Designing a minibinder against a Micromonospora histidine triad protein

This site on a histidine triad (HIT) family protein from Micromonospora mixes small nonpolar side chains, a few charges and exposed backbone. A helical binder must cover the nonpolar surface without stranding polar groups that water would otherwise satisfy. All structures and binding outcomes here are computed, not measured.

Target: MNLSCVFCSVTAGVTDPGVCLAVNNEFVVFPALHQRPNNRGHMLLVPAGHVGGIADVPPEKAGPMLAALQVTTQAVKAAFGASGTTVRLNLGPPAQDIFHLHWHIIPRYVGDDFNSAKSSEVPLNERLQLTAKLGQHLVRRASTRVRK

Starting binder: NFLEELIEEVEKEFSAGKRLEKVGVILAKVQDPKEEIKLLKVIAKVFKKLKKNKDVREAIKVLIKRLESLIKLADPKAKKEYKKLKKEFKKILK

A model of the two together, with the target as the first chain:
Amino acid sequence: MNLSCVFCSVTAGVTDPGVCLAVNNEFVVFPALHQRPNNRGHMLLVPAGHVGGIADVPPEKAGPMLAALQVTTQAVKAAFGASGTTVRLNLGPPAQDIFHLHWHIIPRYVGDDFNSAKSSEVPLNERLQLTAKLGQHLVRRASTRVRK
Amino acid sequence: NFLEELIEEVEKEFSAGKRLEKVGVILAKVQDPKEEIKLLKVIAKVFKKLKKNKDVREAIKVLIKRLESLIKLADPKAKKEYKKLKKEFKKILK
Repeated sequence: MNLSCVFCSVTAGVTDPGVCLAVNNEFVVFPALHQRPNNRGHMLLVPAGHVGGIADVPPEKAGPMLAALQVTTQAVKAAFGASGTTVRLNLGPPAQDIFHLHWHIIPRYVGDDFNSAKSSEVPLNERLQLTAKLGQHLVRRASTRVRK
Repeated sequence: NFLEELIEEVEKEFSAGKRLEKVGVILAKVQDPKEEIKLLKVIAKVFKKLKKNKDVREAIKVLIKRLESLIKLADPKAKKEYKKLKKEFKKILK
């Protein structure tokens, strides 16, 4: 557990407690600090354990990662009424600014000005509302085992 | 019910002092402070039995920091319970 990493701190609930949702036993999701005005619901899908980039993902976590992407893209689309999602992965400088693996999952709409709109910082209470909205569209699982 | 199943999973997952990076994931399965408080009480009982384990002691330090952050944000009722839990985890470290 490396609390000097901001995403380790978030996943541990030391920073912004309550903002994370478990997607499965390996991955959590939480709202990005910056949100576009027309694409609210921009989520970060993050491994709970510290992994710097996709090349560092152990083979046994590849399946859980794909499953987490599948579940999260569908949940974001449903929760925010999106036509589709943009899924991005930034790897290494200058693209990556926090060296804990994080997938961007962004709800998209016709005419949303995605490429021209500027993101702005969003307060914690608004991010908690985004978490709650997404959570209504995720199936709660107690067991660490994946069925089927 | 979901919370009872999650409590059983906590007891199973952590009883050997393994997979302690999963504490954050397990707590992220609940959003209600009442459910979180119940889980933290179970975690405290399990970790008390493992108090000499190096990784368990580090996990307790992280949980104390989490509780400090929760206390800053909580309503008065939850704040009282989080303070009790913080004291309990600190006692385990002694």

The binder has 94 residues and meets the target mainly through helices 1, 2 and 4. Each mutant is made from, and compared with, the parent, meaning the best design so far.

Mutant 1 carries p.Glu9Tyr + p.Ala28Asn. Glu9 in helix 1 packs against target Ser143, while Ala28 in helix 2 rests on target Cys20, Leu21 and Ala22, sharing a backbone hydrogen bond with Ala22. Affinity is estimated to be far lower than the parent's. No reliable pose emerges, so neither substitution can be singled out.

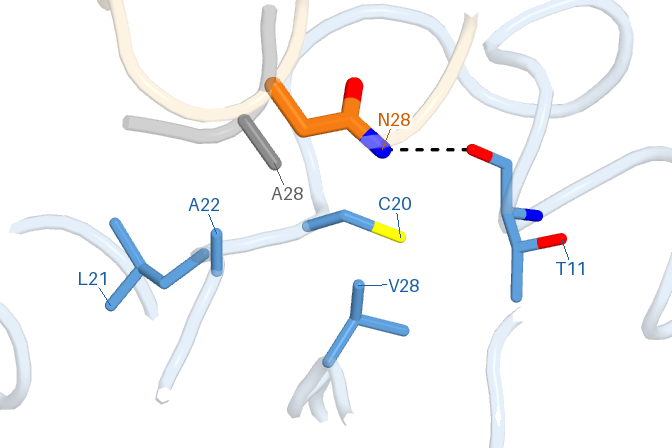
The p.Ala28Asn site near target Thr11, Cys20, Leu21 and Ala22, with the old side chain gray, the new one orange and target residues blue. In every panel, a dashed line is a polar contact in that particular model; the description keeps to bonds found in a majority of the models.

Mutant 2 carries p.Gly24Pro, at a helix 2 position that grazes target Thr11. If the binder takes on proline here, engagement is predicted to improve, and this becomes the parent. Pro24 packs against target Ala12, and binder Glu5 reaches target Ala142. The ring probably adds nonpolar contact while stiffening the early part of the helix.

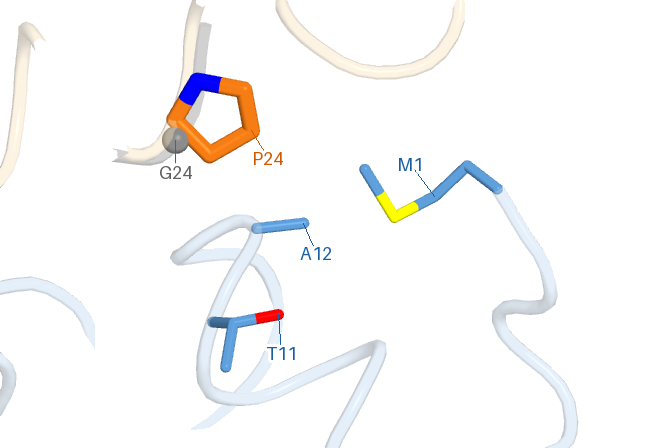
The p.Gly24Pro site beside target Met1, Thr11 and Ala12.

Mutant 3 carries p.Ser69Asp. Ser69 in helix 4 hydrogen-bonds to the backbone of target Val14 and lies against Pro17. With aspartate present, predicted binding appears greatly diminished. The complex cannot be modelled confidently; a larger, charged group may be costly to bury beside these nonpolar residues.

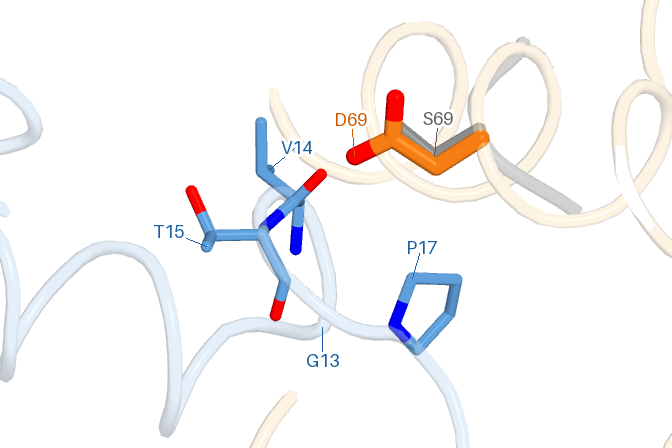
The p.Ser69Asp variant laid onto the parent's pose, near target Val14 and Pro17.

Mutant 4 carries p.Glu5Val + p.Val25Asn + p.Arg66Gly. Glu5 touches target Ala142, Val25 packs against target Asn25, and Arg66 in helix 4 hydrogen-bonds to the target's Ala12 backbone while covering Gly13. Estimated affinity falls far below the parent's. No dependable pose results. Glycine cannot make arginine's side-chain bond, but any of the substitutions could contribute.

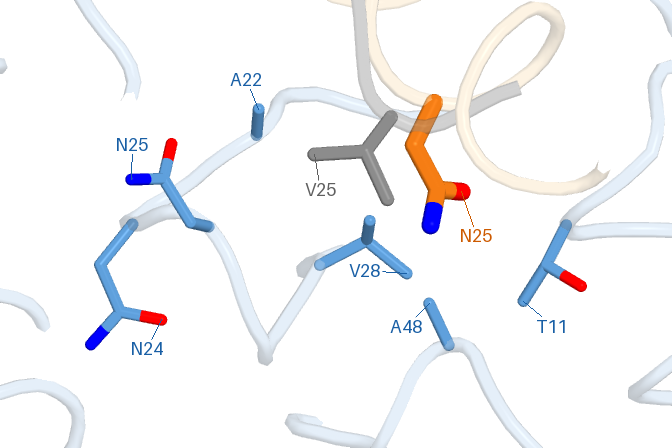
The p.Val25Asn site laid onto the parent's pose, near target Ala22, Asn25 and Ala48.

Mutant 5 carries p.Ala28Asn + p.Lys29Phe. Ala28 sits on target residues 20 to 22; Lys29 touches target Ala22 and hydrogen-bonds to Asn25 and the Ala142 backbone. With this pair, engagement is expected to be enhanced, and both are kept. Asn28 retains alanine's contacts and adds a hydrogen bond to the target's Thr11 backbone. Phe29 spreads over target Ala22, Asn24 and residues 140 to 142, its backbone bonding to Arg140. Together these gains seem to outweigh losses that include binder Glu35's salt bridge to Arg140.

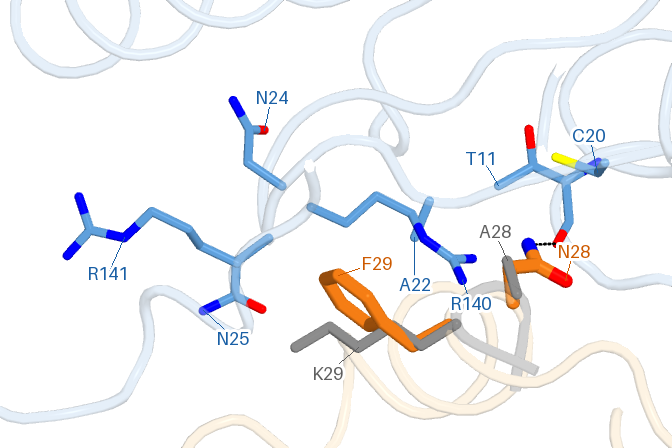
The p.Ala28Asn + p.Lys29Phe sites with target Thr11, Ala22, Asn24 and Arg140.

Mutant 6 carries p.Arg66Gln, replacing the side chain that meets target Ala12 and Gly13. In its presence, modelled binding appears much weaker. No trustworthy pose is found. Glutamine can donate hydrogen bonds, but may lack the reach or charged guanidinium group that suits this loop edge.

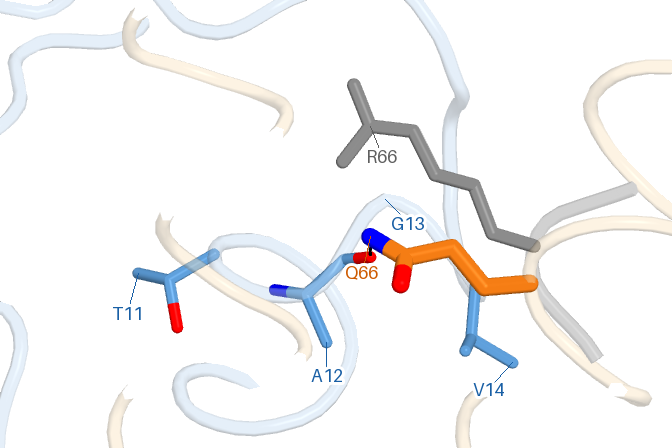
The p.Arg66Gln site near target Ala12, Gly13 and Val14.

Mutant 7 carries p.Glu9Tyr + p.Ala16Lys + p.Val25Leu. Glu9 now only brushes target Arg145, Ala16 has no lasting target contact, and Val25 touches target Asn25 and Ala48. Affinity is estimated to exceed the parent's, and all three are carried forward. Tyr9 packs against target Val146, Leu25 lies on target Ala22 and Asn25, and Lys16 stays clear. Better nonpolar packing is plausible, though credit cannot be divided. Tyr9 and Asn28, unfavorable together in mutant 1, now coexist, so their effect seems to depend on context.

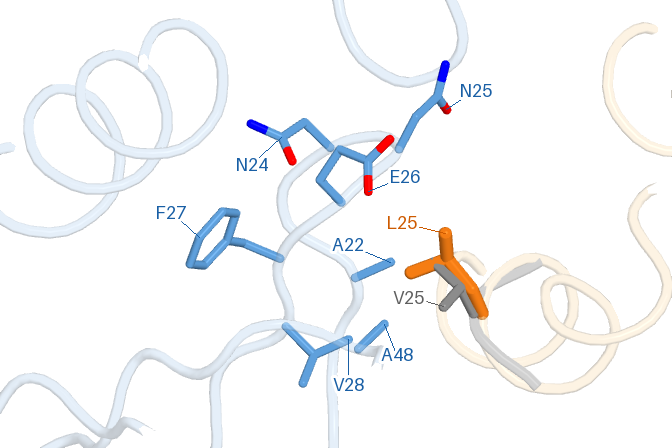
The p.Val25Leu site with target Ala22, Asn25 and Ala48.

Mutant 8 carries p.Phe2Leu + p.Ala59Val. Phe2 in helix 1 skims target Ala142, and Ala59 in helix 4 has no steady partner. If the binder adopts both, predicted engagement is preserved, and the parent stays. Neither new residue holds a target contact. Binder Lys65 and Ser69 lose their packing on target Leu3 and Val14, respectively, apparently at little cost.

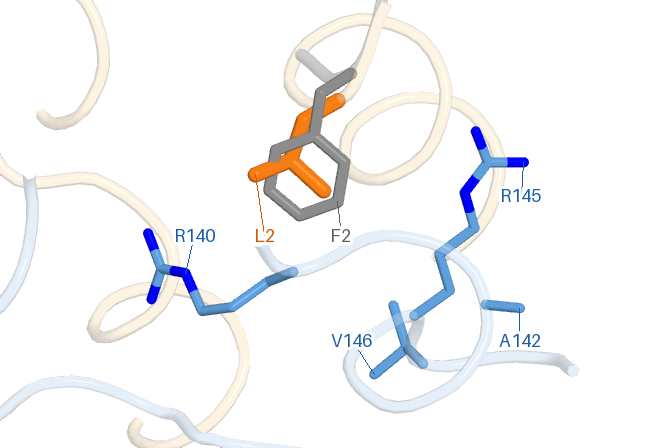
The p.Phe2Leu site near target Arg140, Ala142 and Val146.

Mutant 9 carries p.Phe2Leu alone, again replacing the ring that skims target Ala142. Computed binding appears unaffected, and the substitution is not kept. Leu2 packs against Ala142, but this peripheral contact seems to add little.

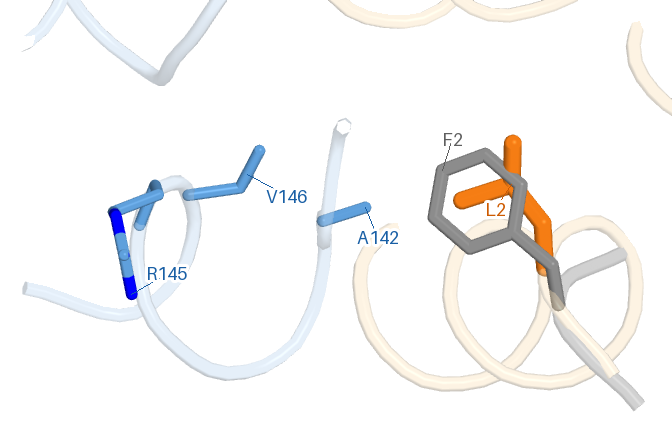
The p.Phe2Leu site beside target Ala142, Arg145 and Val146.

Mutant 10 carries p.Ala59Val alone, where alanine makes no sustained target contact. Affinity is estimated to be close to that of the parent, which remains. Val59 just reaches target Met1, probably too lightly to matter, and the packing losses of mutant 8 recur.

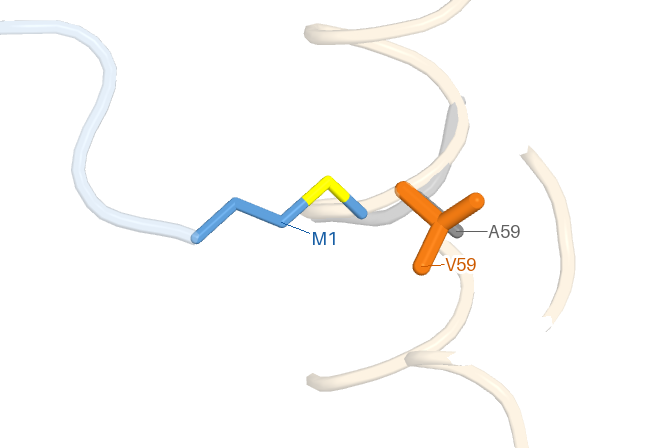
The p.Ala59Val site near target Met1.

Mutant 11 carries p.Leu6Phe + p.Arg19Ile + p.Phe29Gly. Leu6 grazes target Val146, loop residue Arg19 now has no steady partner, and Phe29 covers target Ala22, Asn24 and Val146. With these substitutions, engagement is predicted to be severely impaired. Phe6 and Ile19 hold no target contacts, and Gly29 scarcely meets Ala22. Binder Leu25 loses Ala22, while binder Glu21 approaches the like-charged target Glu26. Removing the ring is the likeliest cause, though it is not isolated.

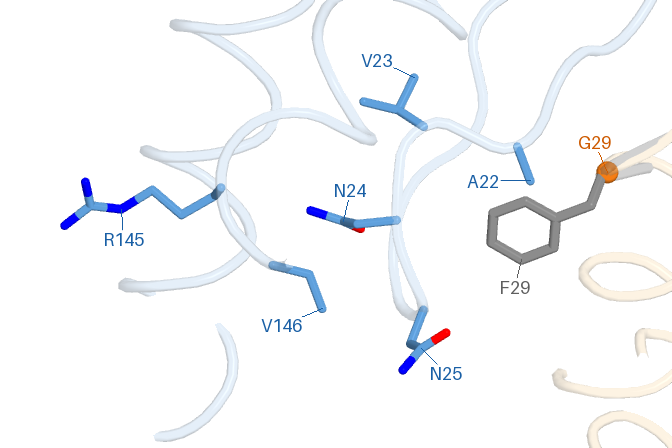
The p.Phe29Gly site with target Ala22, Asn24 and Val146.

Mutant 12 carries p.Glu5Asp + p.Arg66Lys. Glu5 is now off the interface, while Arg66 still bonds to the target's Ala12 backbone and covers Gly13. In their presence, predicted binding appears diminished. Asp5 makes no steady contact, and Lys66 keeps Gly13 but loses the hydrogen bond. Read alongside the glutamine result, this suggests that arginine's geometry matters as well as its charge.

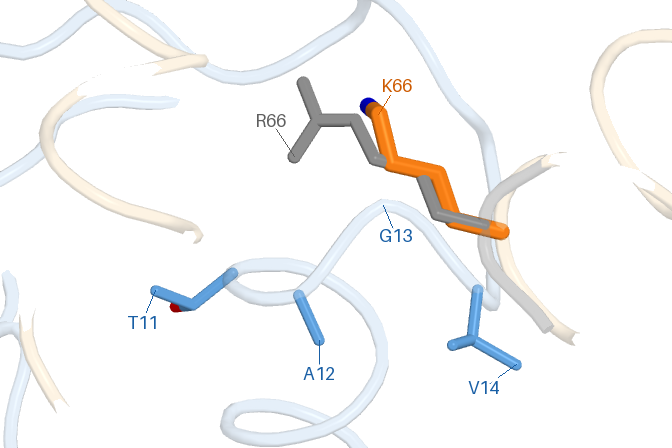
The p.Arg66Lys site beside target Ala12 and Gly13.

Mutant 13 carries p.Phe2Leu + p.Ala59Val + p.Ser69Gly. Phe2 and Ala59 are peripheral, whereas Ser69 bonds to the target's Val14 backbone and packs against Val14 and Pro17. Estimated affinity is close to the parent's, and nothing is carried forward. Leu2 brushes target Arg140 and Ala142, Val59 packs against Met1, and Gly69 retains only a faint touch on Pro17. Serine's hydrogen bond thus looks dispensable here, so aspartate's penalty more likely came from charge or bulk.

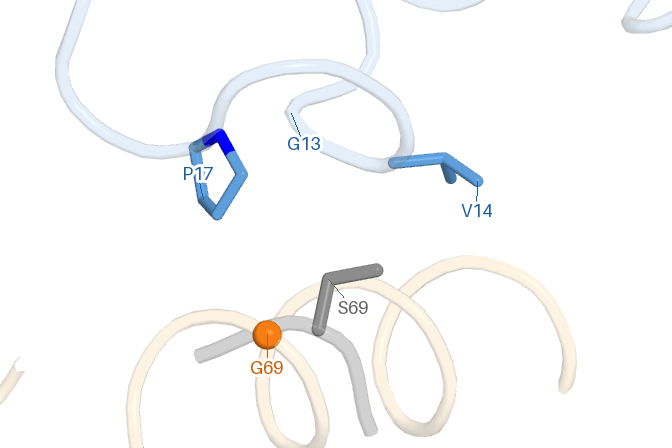
The p.Ser69Gly site near target Gly13, Val14 and Pro17.

Mutant 14 carries p.Arg19Asn. Arg19 formed a salt bridge with target Glu26 in the starting design but has no stable partner in the parent. If the binder takes on asparagine, engagement is expected to hold steady, and the parent is retained. Asn19 also stays off the target, which probably explains the indifference.

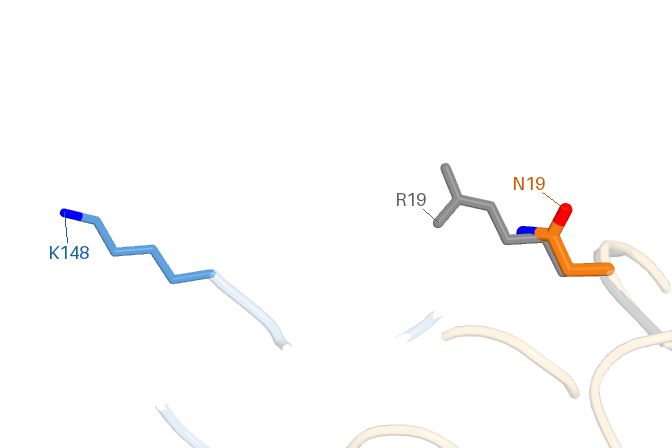
The p.Arg19Asn site with target Lys148.

Mutant 15 carries p.Lys22His + p.Leu25Trp. Lys22 in helix 2 forms a salt bridge with target Glu26 and bonds to the Asn25 backbone; Leu25 rests on target Ala22 and Asn25. With both substitutions, modelled binding appears sharply reduced. His22 loses both polar interactions, and Trp25 leaves Ala22 to lie on target Asn25, Glu26 and Ala48. Lost charge pairing, excess bulk or both could be responsible.

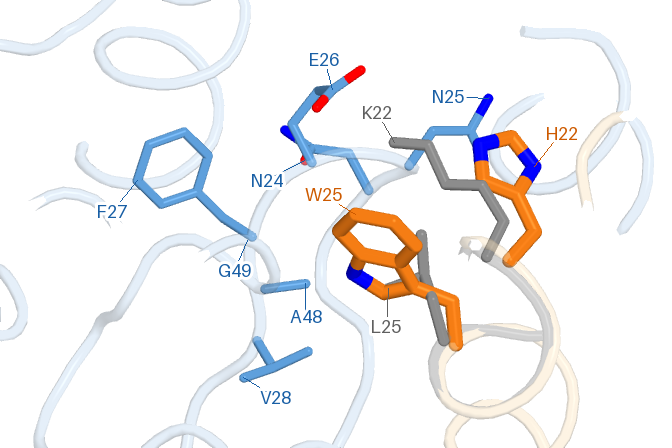
The p.Lys22His + p.Leu25Trp sites with target Asn25, Glu26 and Ala48.

The best design overall is mutant 7, which differs from the start by p.Glu9Tyr + p.Ala16Lys + p.Gly24Pro + p.Val25Leu + p.Ala28Asn + p.Lys29Phe. Its interface is confidently modelled, and it is predicted to bind far better than the starting design.

Final binder: NFLEELIEYVEKEFSKGKRLEKVPLILNFVQDPKEEIKLLKVIAKVFKKLKKNKDVREAIKVLIKRLESLIKLADPKAKKEYKKLKKEFKKILK

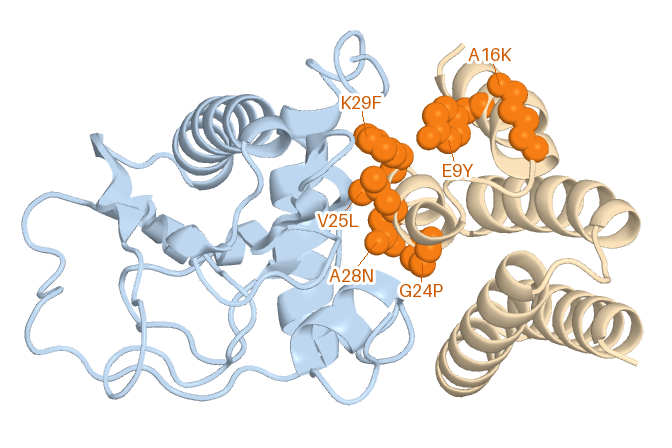
The final complex, with the target pale blue, the binder pale orange and side chains that differ from the start as orange spheres.

For this target, the predictions favor nonpolar packing flanked by well-placed hydrogen bonds. On binder helix 2, that means Pro24 against target Ala12, a medium aliphatic residue at 25 and an aromatic at 29 over target Ala22, Asn28 reaching the Thr11 backbone, and Lys22 pairing with Glu26. Binder Tyr9 joins Phe29 on target Val146. Of these, only proline's benefit was isolated. Helix 4 is best served by arginine at 66 and a small, uncharged residue at 69, with binder Leu70 and Leu73 covering target Pro17. Binder positions 2, 19 and 59 seem to tolerate change. The predictions argue against replacing Arg66 or placing aspartate at 69 and, less certainly, against stripping the ring from 29 or combining histidine at 22 with tryptophan at 25.